Student: The target is the probable transcription termination protein NusA from Halococcus morrhuae: MRVTLSDTALRHIALFEDVTGASAVDCLVDDDRVCFLVATGEMSDAIGPDGTTVEQVEERLDKRVSLVENADTAELFVANALAPAVVHNVTISENASTVAYAEVDRADTGVAIGRDGETIETARRLAERQFDIDDIELA

The starting binder is an antibody Fv, numbered sequentially along each chain: VH: EVQLVQSGAEVKKPGSSVKVSCKASGGTFSRYAIGWVRQAPGQGLEWMGGIIPILGRADYAQKFQGRVTITADESTTTAYMELSGLTSDDTAVYYCARDFYGSGFDYWGQGTTVTVSS VL: EIVLTQSPDFQSVTPKEKVTITCRASQRIGSYLHWYQQKPDQPPKLLIKYASQSISGVPSRFSGSGSGTDFTLTINGLEAEDAGTYYCHQSYSLPWTFGPGTKVDIK

A model of the two together, with the target as the first chain:
């Protein structure tokens, strides 16, 4: 793995993997929430029937949990990180900095930003860590 | 089967050091933390510190900071705990135990009795 | 540093009866709480991980519950071989700490 994981992130990943049976490739830890970058194809295991499996993770961590599905390309990765917002297209611009321009369905702009900007900020943090993307802008 | 086998009992004088080994077999070494837990006669369990071999970082309880050194040798699948400046208060059974990222100590060594007497 | 307390310090219990041991953490630790049994002259043995997850090879009479700060280990139908000392252990934050132990004897 090319990203560095803190001791706390590794412990949360271990608990996540024990509870869900899914693999996490990254973990962002904040005071009141945790985000897992879930291995491609393993989101249904992580979520479980009616979200009951991820709810168990939330109970055991005593924090809110969000999940992002990993992807092999920066474009798909950014789209996944903004889910469930509908993303029509992602364009990567590489000039003085690397910026992803995500074309989000007009009705879903609020979903892509998330409560207090949590979704877009989480997406930005993961994209920087995984693909060296400096920013994500909604178009 | 996972096994942790520790070095034999030691009798030490105050002010000296002890180095206890913990040989792991029957499983993956580098991904599992090795923790060190001691138990004075008639007392409870006390975590001293641990090392995660793949990360190469050891962490210590503040009580032991400065006098304990925990290391691991992946080629021999052996962890070591060295405690310096021994006093009679360090007389205890010293255990090594295996952990996967805070999931609990699932396998324990047999214990190494260290007696500190003048 | 997270302090764990246990209650009671000691229990003498008639076989087949229910044993309840509590562990309280000085701050919220989610479910990063594990239970161990230690018999005389033996190393500890893991009974329950993550507050309530069972361990293969551990009798089903052992169960755990709780989250946050208050945790319970239950032995539902004590057997003679269950005599020993029971410890809780938190792995939420370094340094890891153990509770002081609860000794369980057969009456």
């Amino acid at each position: 793995m090319r990203v560095t994981l803190s001791d706390t992130a590794l412990r949360h990943i271990a608990l996540f993997e024990d509870v869900t049976g899914a693999s996490a490739v990254d973990c962002l830890v904040d005071d009141d929430r945790v985000c897992f970058l879930v291995a491609t194809g393993e989101m249904s295991d992580a979520i479980g029937p009616d979200g009951t499996t991820v709810e168990q993770v939330e109970e055991r961590l005593d924090k809110r949990v969000s999940l992002v599905e990993n992807a092999d390309t920066a474009e798909l990765f950014v789209a996944n990180a903004l889910a469930p917002a509908v993303v029509h297209n992602v364009t990567i611009s590489e000039n003085a900095s690397t910026v992803a321009y995500a074309e989000v369905d007009r009705a879903d702009t609020g979903v892509a930003i998330g409560r207090d900007g949590e979704t877009i900020e989480t997406a930005r943090r993961l994209a920087e860590r995984q693909f060296d993307i400096d920013d994500i802008e909604l178009a | 089967e996972v096994q942790l086998v520790q070095s034999g009992a030691e009798v030490k004088k105050p002010g000296s050091s002890v180095k206890v080994s913990c040989k792991a077999s029957g499983g993956t070494f580098s991904r599992y933390a090795i923790g060190w837990v001691r138990q004075a006669p008639g007392q409870g369990l006390e975590w001293m510190g641990g090392i995660i071999p793949i990360l190469g970082r050891a962490d210590y309880a503040q009580k032991f900071q400065g006098r304990v050194t925990i290391t691991a040798d992946e080629s021999t699948t052996t962890a070591y705990m060295e405690l310096s400046g021994l006093t009679s208060d360090d007389t205890a059974v010293y255990y090594c135990a295996r952990d996967f990222y805070g999931s609990g100590f699932d396998y324990w060594g047999q214990g190494t009795t260290v007696t500190v007497s003048s | 540093e997270i302090v764990l307390t246990q209650s009671p310090d000691f229990q003498s219990v008639t076989p087949k009866e229910k044993v309840t041991i509590t562990c309280r953490a000085s701050q919220r630790i989610g479910s990063y709480l594990h239970w161990y049994q230690q018999k005389p002259d033996q190393p500890p043995k893991l009974l329950i991980k993550y507050a309530s997850q069972s361990i293969s090879g551990v009798p089903s009479r052992f169960s755990g519950s709780g989250s946050g700060t208050d945790f319970t280990l239950t032995i539902n139908g004590l057997e003679a071989e269950d005599a020993g000392t029971y410890y809780c252990h938190q792995s939420y934050s370094l340094p890891w700490t153990f509770g002081p132990g609860t000794k369980v004897d057969i009456k």

How does it sit on the target?

Tutor: The prediction cannot place it with any confidence. Every structure and outcome we discuss is computed, and none comes from an assay.

Student: Is predicted binding lower or higher after heavy Gly50Glu/Asp59Lys/Phe100Tyr?

Tutor: Neither; it is just as poor. Changing charges in CDR-H2 and adding a hydroxyl in CDR-H3 leaves the placement uncertain. The starting design remains the parent, the design we build on.

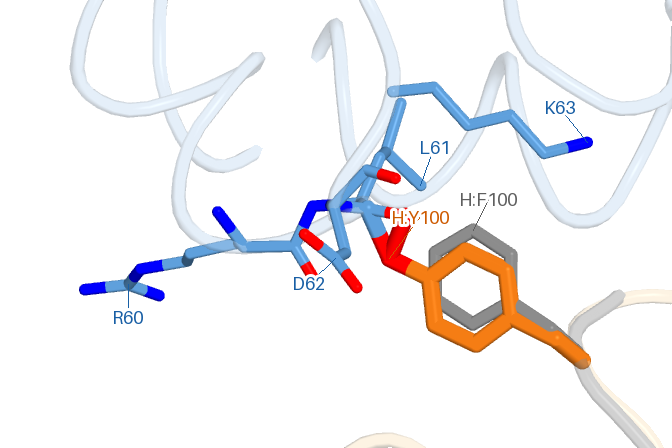
Heavy Phe100Tyr is shown with target Arg60 to Lys63, the old binder overlaid on the new pose, with the old side chain gray, the new orange and target residues blue. Here and below, any dashes link polar atoms that lie close in one sampled model; the text goes by what most predictions agree on, which may be fewer bonds.

Student: Should heavy Phe100Tyr with light Gly30Ala be avoided?

Tutor: Not necessarily; it is predicted to be neutral. With the extra methyl in CDR-L1 there is still no reliable docking, and the parent stays.

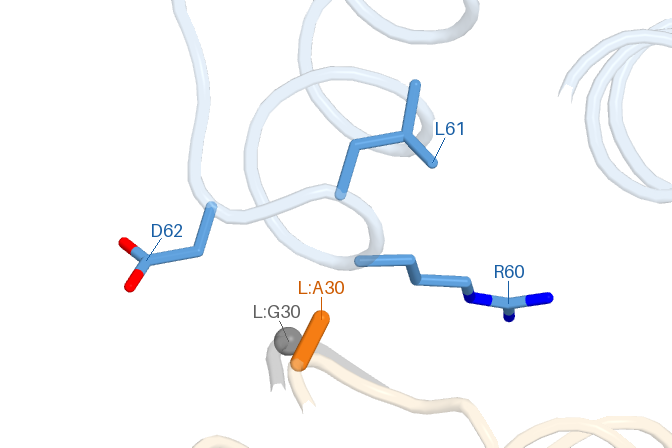
Light Gly30Ala is shown with target Arg60, Leu61 and Asp62.

Student: Would the antibody bind better or worse with heavy Phe100Tyr and light Leu94His?

Tutor: Neither, it should be similarly poor. This candidate does become the parent, carrying both mutations forward, though there are no trustworthy contacts for its tyrosine or its CDR-L3 histidine.

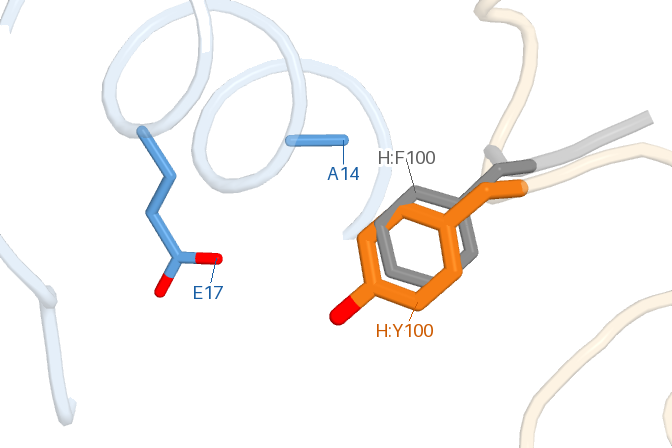
Heavy Phe100Tyr is shown with target Ala14 and Glu17.

Student: Is binding lower or higher after heavy Leu55Tyr with light His94Leu?

Tutor: Essentially the same, by prediction. An aromatic ring in CDR-H2, with the light-chain leucine restored, yields no defined interface. Neither mutation is kept.

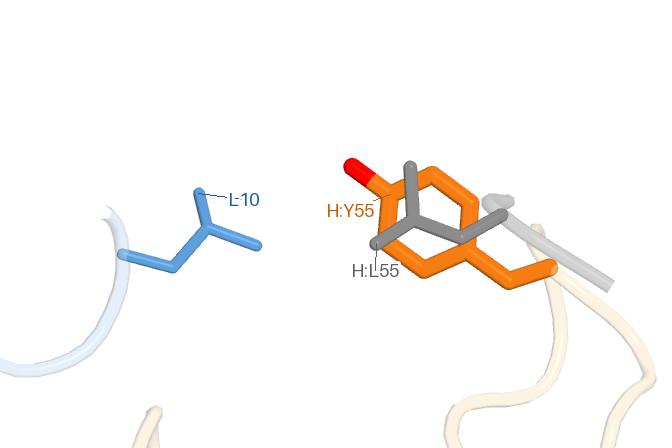
Heavy Leu55Tyr is shown with target Leu10.

Student: Should heavy Arg57Tyr with light His94Leu be avoided?

Tutor: Not necessarily; computed binding is equally weak. This trades a positive charge in CDR-H2 for a ring, but the complex remains unsettled and the parent stands.

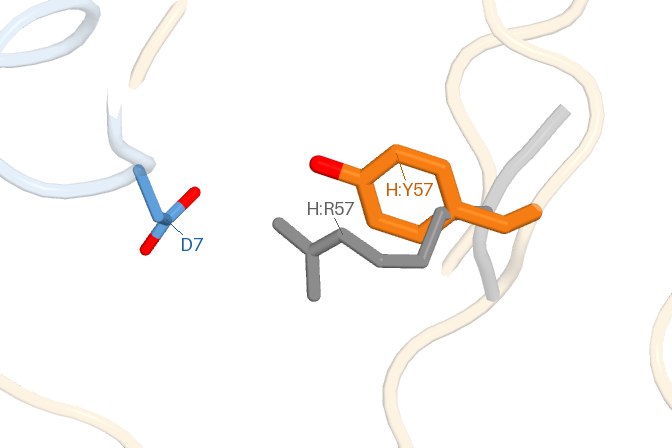
Heavy Arg57Tyr is shown with target Asp7.

Student: Would it bind better or worse with heavy Ala33Tyr and light His94Leu?

Tutor: Neither is expected. A much bulkier side chain in CDR-H1 brings no dependable pose, so this candidate is set aside.

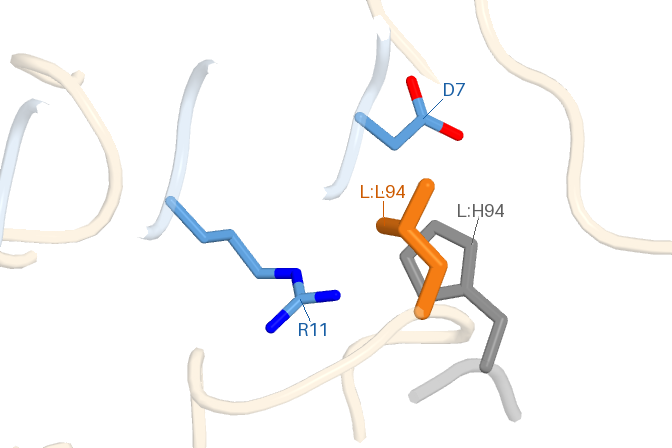
Light His94Leu is shown with target Asp7 and Arg11.

Student: Is binding lower or higher after heavy Asp59His with light His94Leu?

Tutor: It is modelled as just as poor. Removing the CDR-H2 acid in this combination does not fix the antibody in place, and the parent is unchanged.

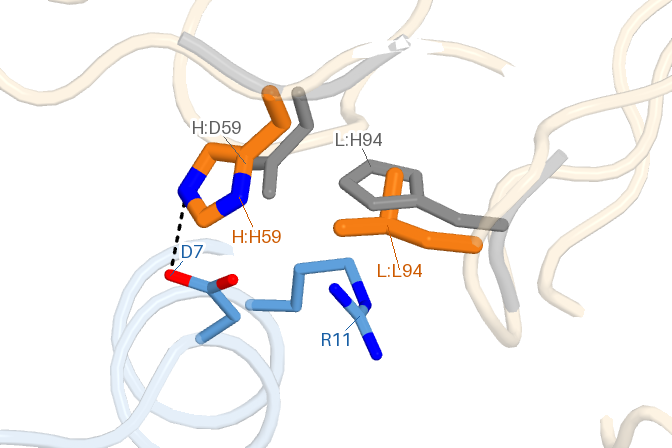
Heavy Asp59His and light His94Leu are shown with target Asp7 and Arg11.

Student: Should heavy Asp59Arg with light Ser52Asp/Trp96Tyr be avoided?

Tutor: No, it boosts predicted binding greatly and becomes the parent. There is now a confident pose. Heavy Arg59 lies against target Asp7 and forms a salt bridge with it, where the old aspartate would presumably be repelled. Light Asp52, in CDR-L2, pairs with target Arg60. Light Tyr96, a smaller aromatic than the tryptophan it replaces in CDR-L3, rests against target Arg11. Matching charges on two target helices plausibly sets the orientation, but the mutations arrive together, so none earns the credit alone.

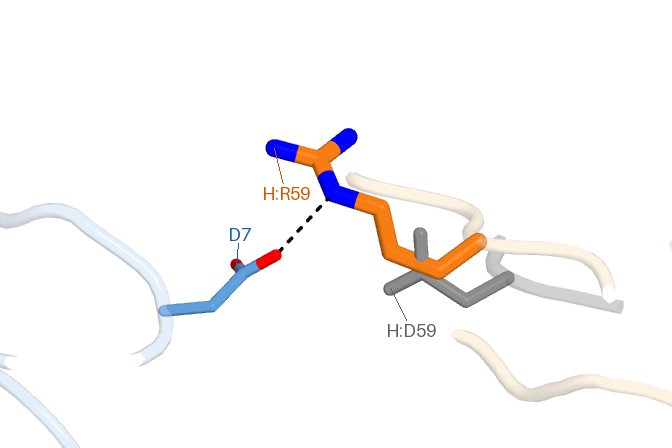
Heavy Asp59Arg is shown with target Asp7.

Student: Would it bind better or worse with heavy Ala33Asn and light His94Thr?

Tutor: Worse, the prediction says. Light His94 hydrogen-bonds to target Asp7 and Arg11 and presses against that aspartate, whereas threonine only grazes the arginine. Heavy position 33 has no consistent target contact either way. Light Arg28 gains packing against target Asp62, but the parent stays.

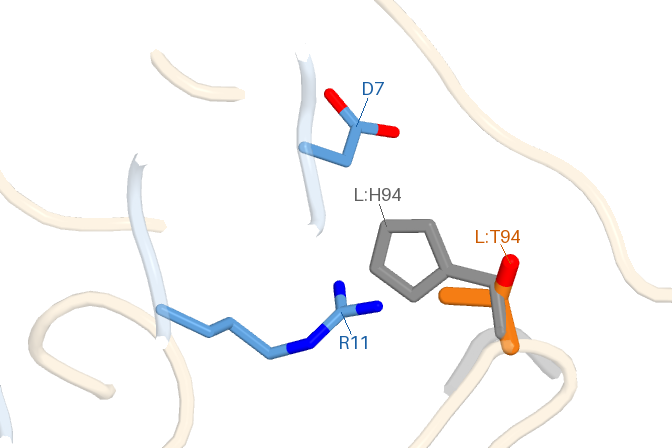
Light His94Thr is shown with target Asp7 and Arg11.

Student: Is binding lower or higher after light His94Thr alone?

Tutor: Lower, as computed, so histidine is retained. The same contacts with target Asp7 and Arg11 disappear, probably because threonine is too short to span both. A new hydrogen bond from heavy Tyr100 to target Glu17 apparently does not make up the loss.

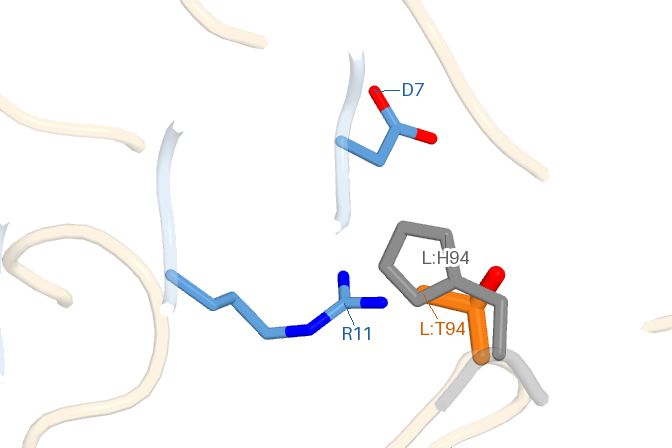
Light His94Thr is shown with target Asp7 and Arg11.

Student: Should heavy Ala33Thr with light Ser93Glu be avoided?

Tutor: Not necessarily; it is about neutral in the prediction, and the parent stays. A glutamate near target Arg11 might seem attractive, but in this CDR-L3 position it only brushes the arginine, as serine does. Heavy Thr33 makes no lasting contact, and heavy Arg59 loses its packing against target Asp7.

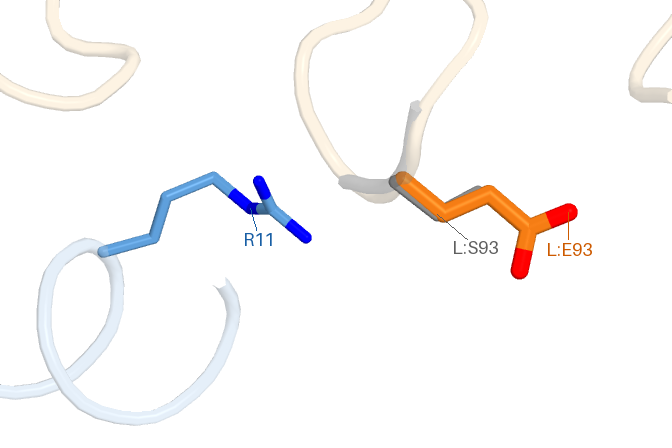
Light Ser93Glu is shown with target Arg11.

Student: Would it bind better or worse with heavy Arg59Asp and light His94Leu/Tyr96Trp?

Tutor: Far worse, by prediction, so these reversions are dropped. They replace side chains that hold target Asp7 and Arg11, and the antibody can no longer be placed reliably. Heavy Tyr100 and light Asp52 are still present, so they do not suffice to secure the pose.

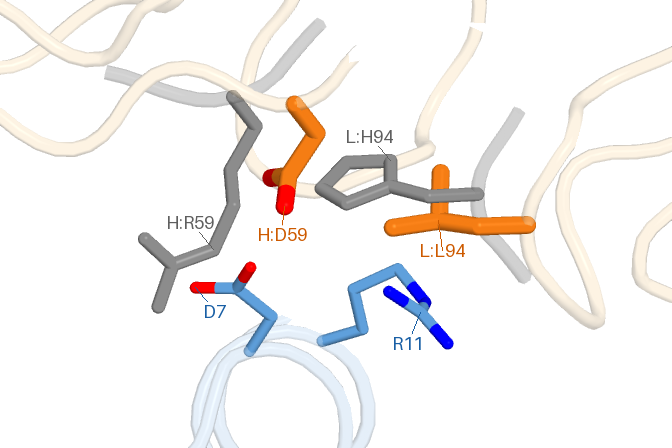
Light His94Leu and heavy Arg59Asp are shown with target Asp7 and Arg11.

Student: Is binding lower or higher after heavy Ala33Asn with light Ser93Glu?

Tutor: Predicted binding is lower, and the parent holds. Light Glu93 again only skims target Arg11, and heavy Arg59 again loses its packing against target Asp7. The version with heavy Thr33 is neutral, which suggests asparagine is the liability here. Neither residue steadily touches the target, so the contacts do not say why.

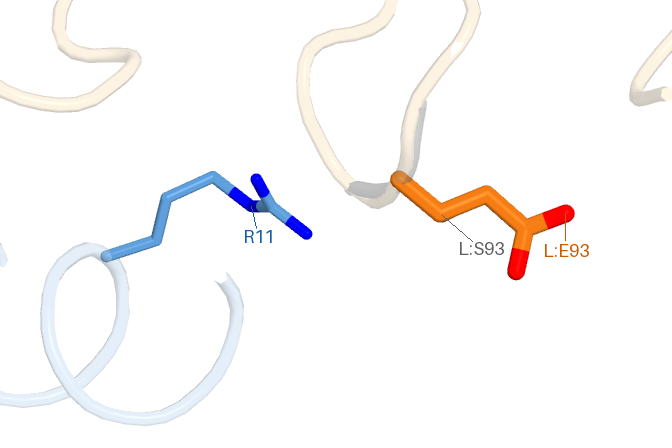
Light Ser93Glu is shown with target Arg11.

Student: Should heavy Gly27Tyr/Ala33Thr/Gly50Tyr with light Ser93Glu be avoided?

Tutor: No, it improves computed binding, and all four pass into the new parent. Heavy Gly50 has no side chain to offer, whereas Tyr50 reaches from CDR-H2 to hydrogen-bond with target Asp7. Heavy Tyr100 also gains a hydrogen bond to target Glu17. Heavy Tyr27 and Thr33, in CDR-H1, have no stable target contact, and light Glu93 remains marginal. Heavy Tyr50 is therefore the likeliest contributor, although no candidate isolates it.

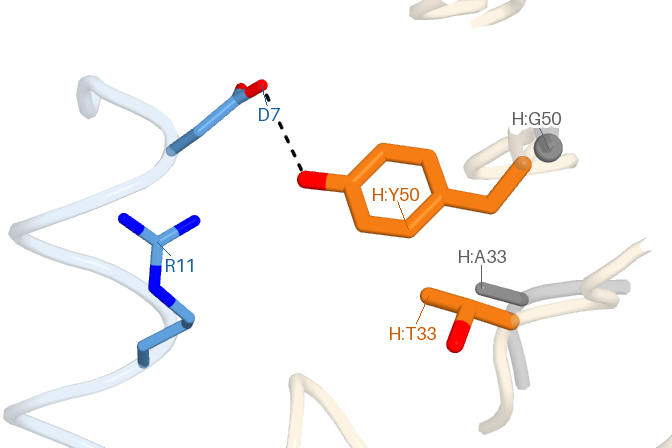
Heavy Gly50Tyr/Ala33Thr is shown with target Asp7 and Arg11.

Student: Would it bind better or worse with heavy Thr33Asn/Asp99Glu and light His94Thr?

Tutor: Neither, it is expected to be similar, and the parent stays. Light Thr94 gives up histidine's packing against target Asp7 and its hydrogen bond to target Arg11, while heavy Tyr100 loses its bond to target Glu17. Heavy positions 33 and 99 have no steady contact before or after. However, heavy Tyr50 gains a hydrogen bond to target Arg11, and light Arg28 settles against target Asp62. These gains may compensate, so the cost of threonine seems to depend on its surroundings.

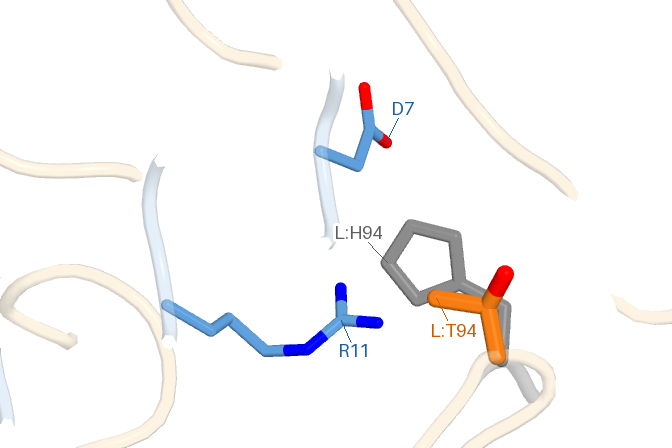
Light His94Thr is shown with target Asp7 and Arg11.

Student: Which design comes out best overall?

Tutor: The one with heavy Gly27Tyr/Ala33Thr/Gly50Tyr/Asp59Arg/Phe100Tyr and light Ser52Asp/Ser93Glu/Leu94His/Trp96Tyr. Its interface is modelled confidently, and it is predicted to bind far better than the start. Its sequence is: VH: EVQLVQSGAEVKKPGSSVKVSCKASGYTFSRYTIGWVRQAPGQGLEWMGYIIPILGRARYAQKFQGRVTITADESTTTAYMELSGLTSDDTAVYYCARDYYGSGFDYWGQGTTVTVSS VL: EIVLTQSPDFQSVTPKEKVTITCRASQRIGSYLHWYQQKPDQPPKLLIKYADQSISGVPSRFSGSGSGTDFTLTINGLEAEDAGTYYCHQSYEHPYTFGPGTKVDIK

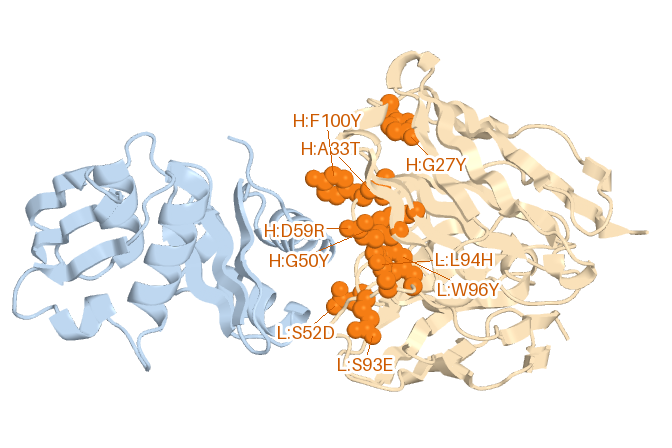
The whole final complex shows the target in pale blue and the binder in pale orange, with side chains that differ from the start as orange spheres.

Student: So what does this target want from a binder?

Tutor: The predictions favor surrounding target Asp7 and Arg11. The aspartate takes salt bridges from arginines at heavy 57 and 59 and a hydrogen bond from tyrosine at heavy 50. Histidine at light 94 touches both target residues, while the target arginine also meets light Tyr32 and Tyr96 and the backbone of light Ser91 and Tyr92.

Around that center, they favor tyrosines over the target's nonpolar helix faces: heavy Tyr101 on Leu10, heavy Tyr100 on Ala14, and light Tyr32 and Tyr50 on Leu15. Opposite charges complete the site, with light Asp52, Lys49 and Arg28 meeting target Arg60, Asp18 and Asp62, respectively.

They argue most strongly against combining aspartate at heavy 59 with leucine at light 94 and tryptophan at light 96. Threonine at light 94 and asparagine at heavy 33 also call for caution, though both are tolerated in a candidate that includes heavy Tyr50 and Glu99.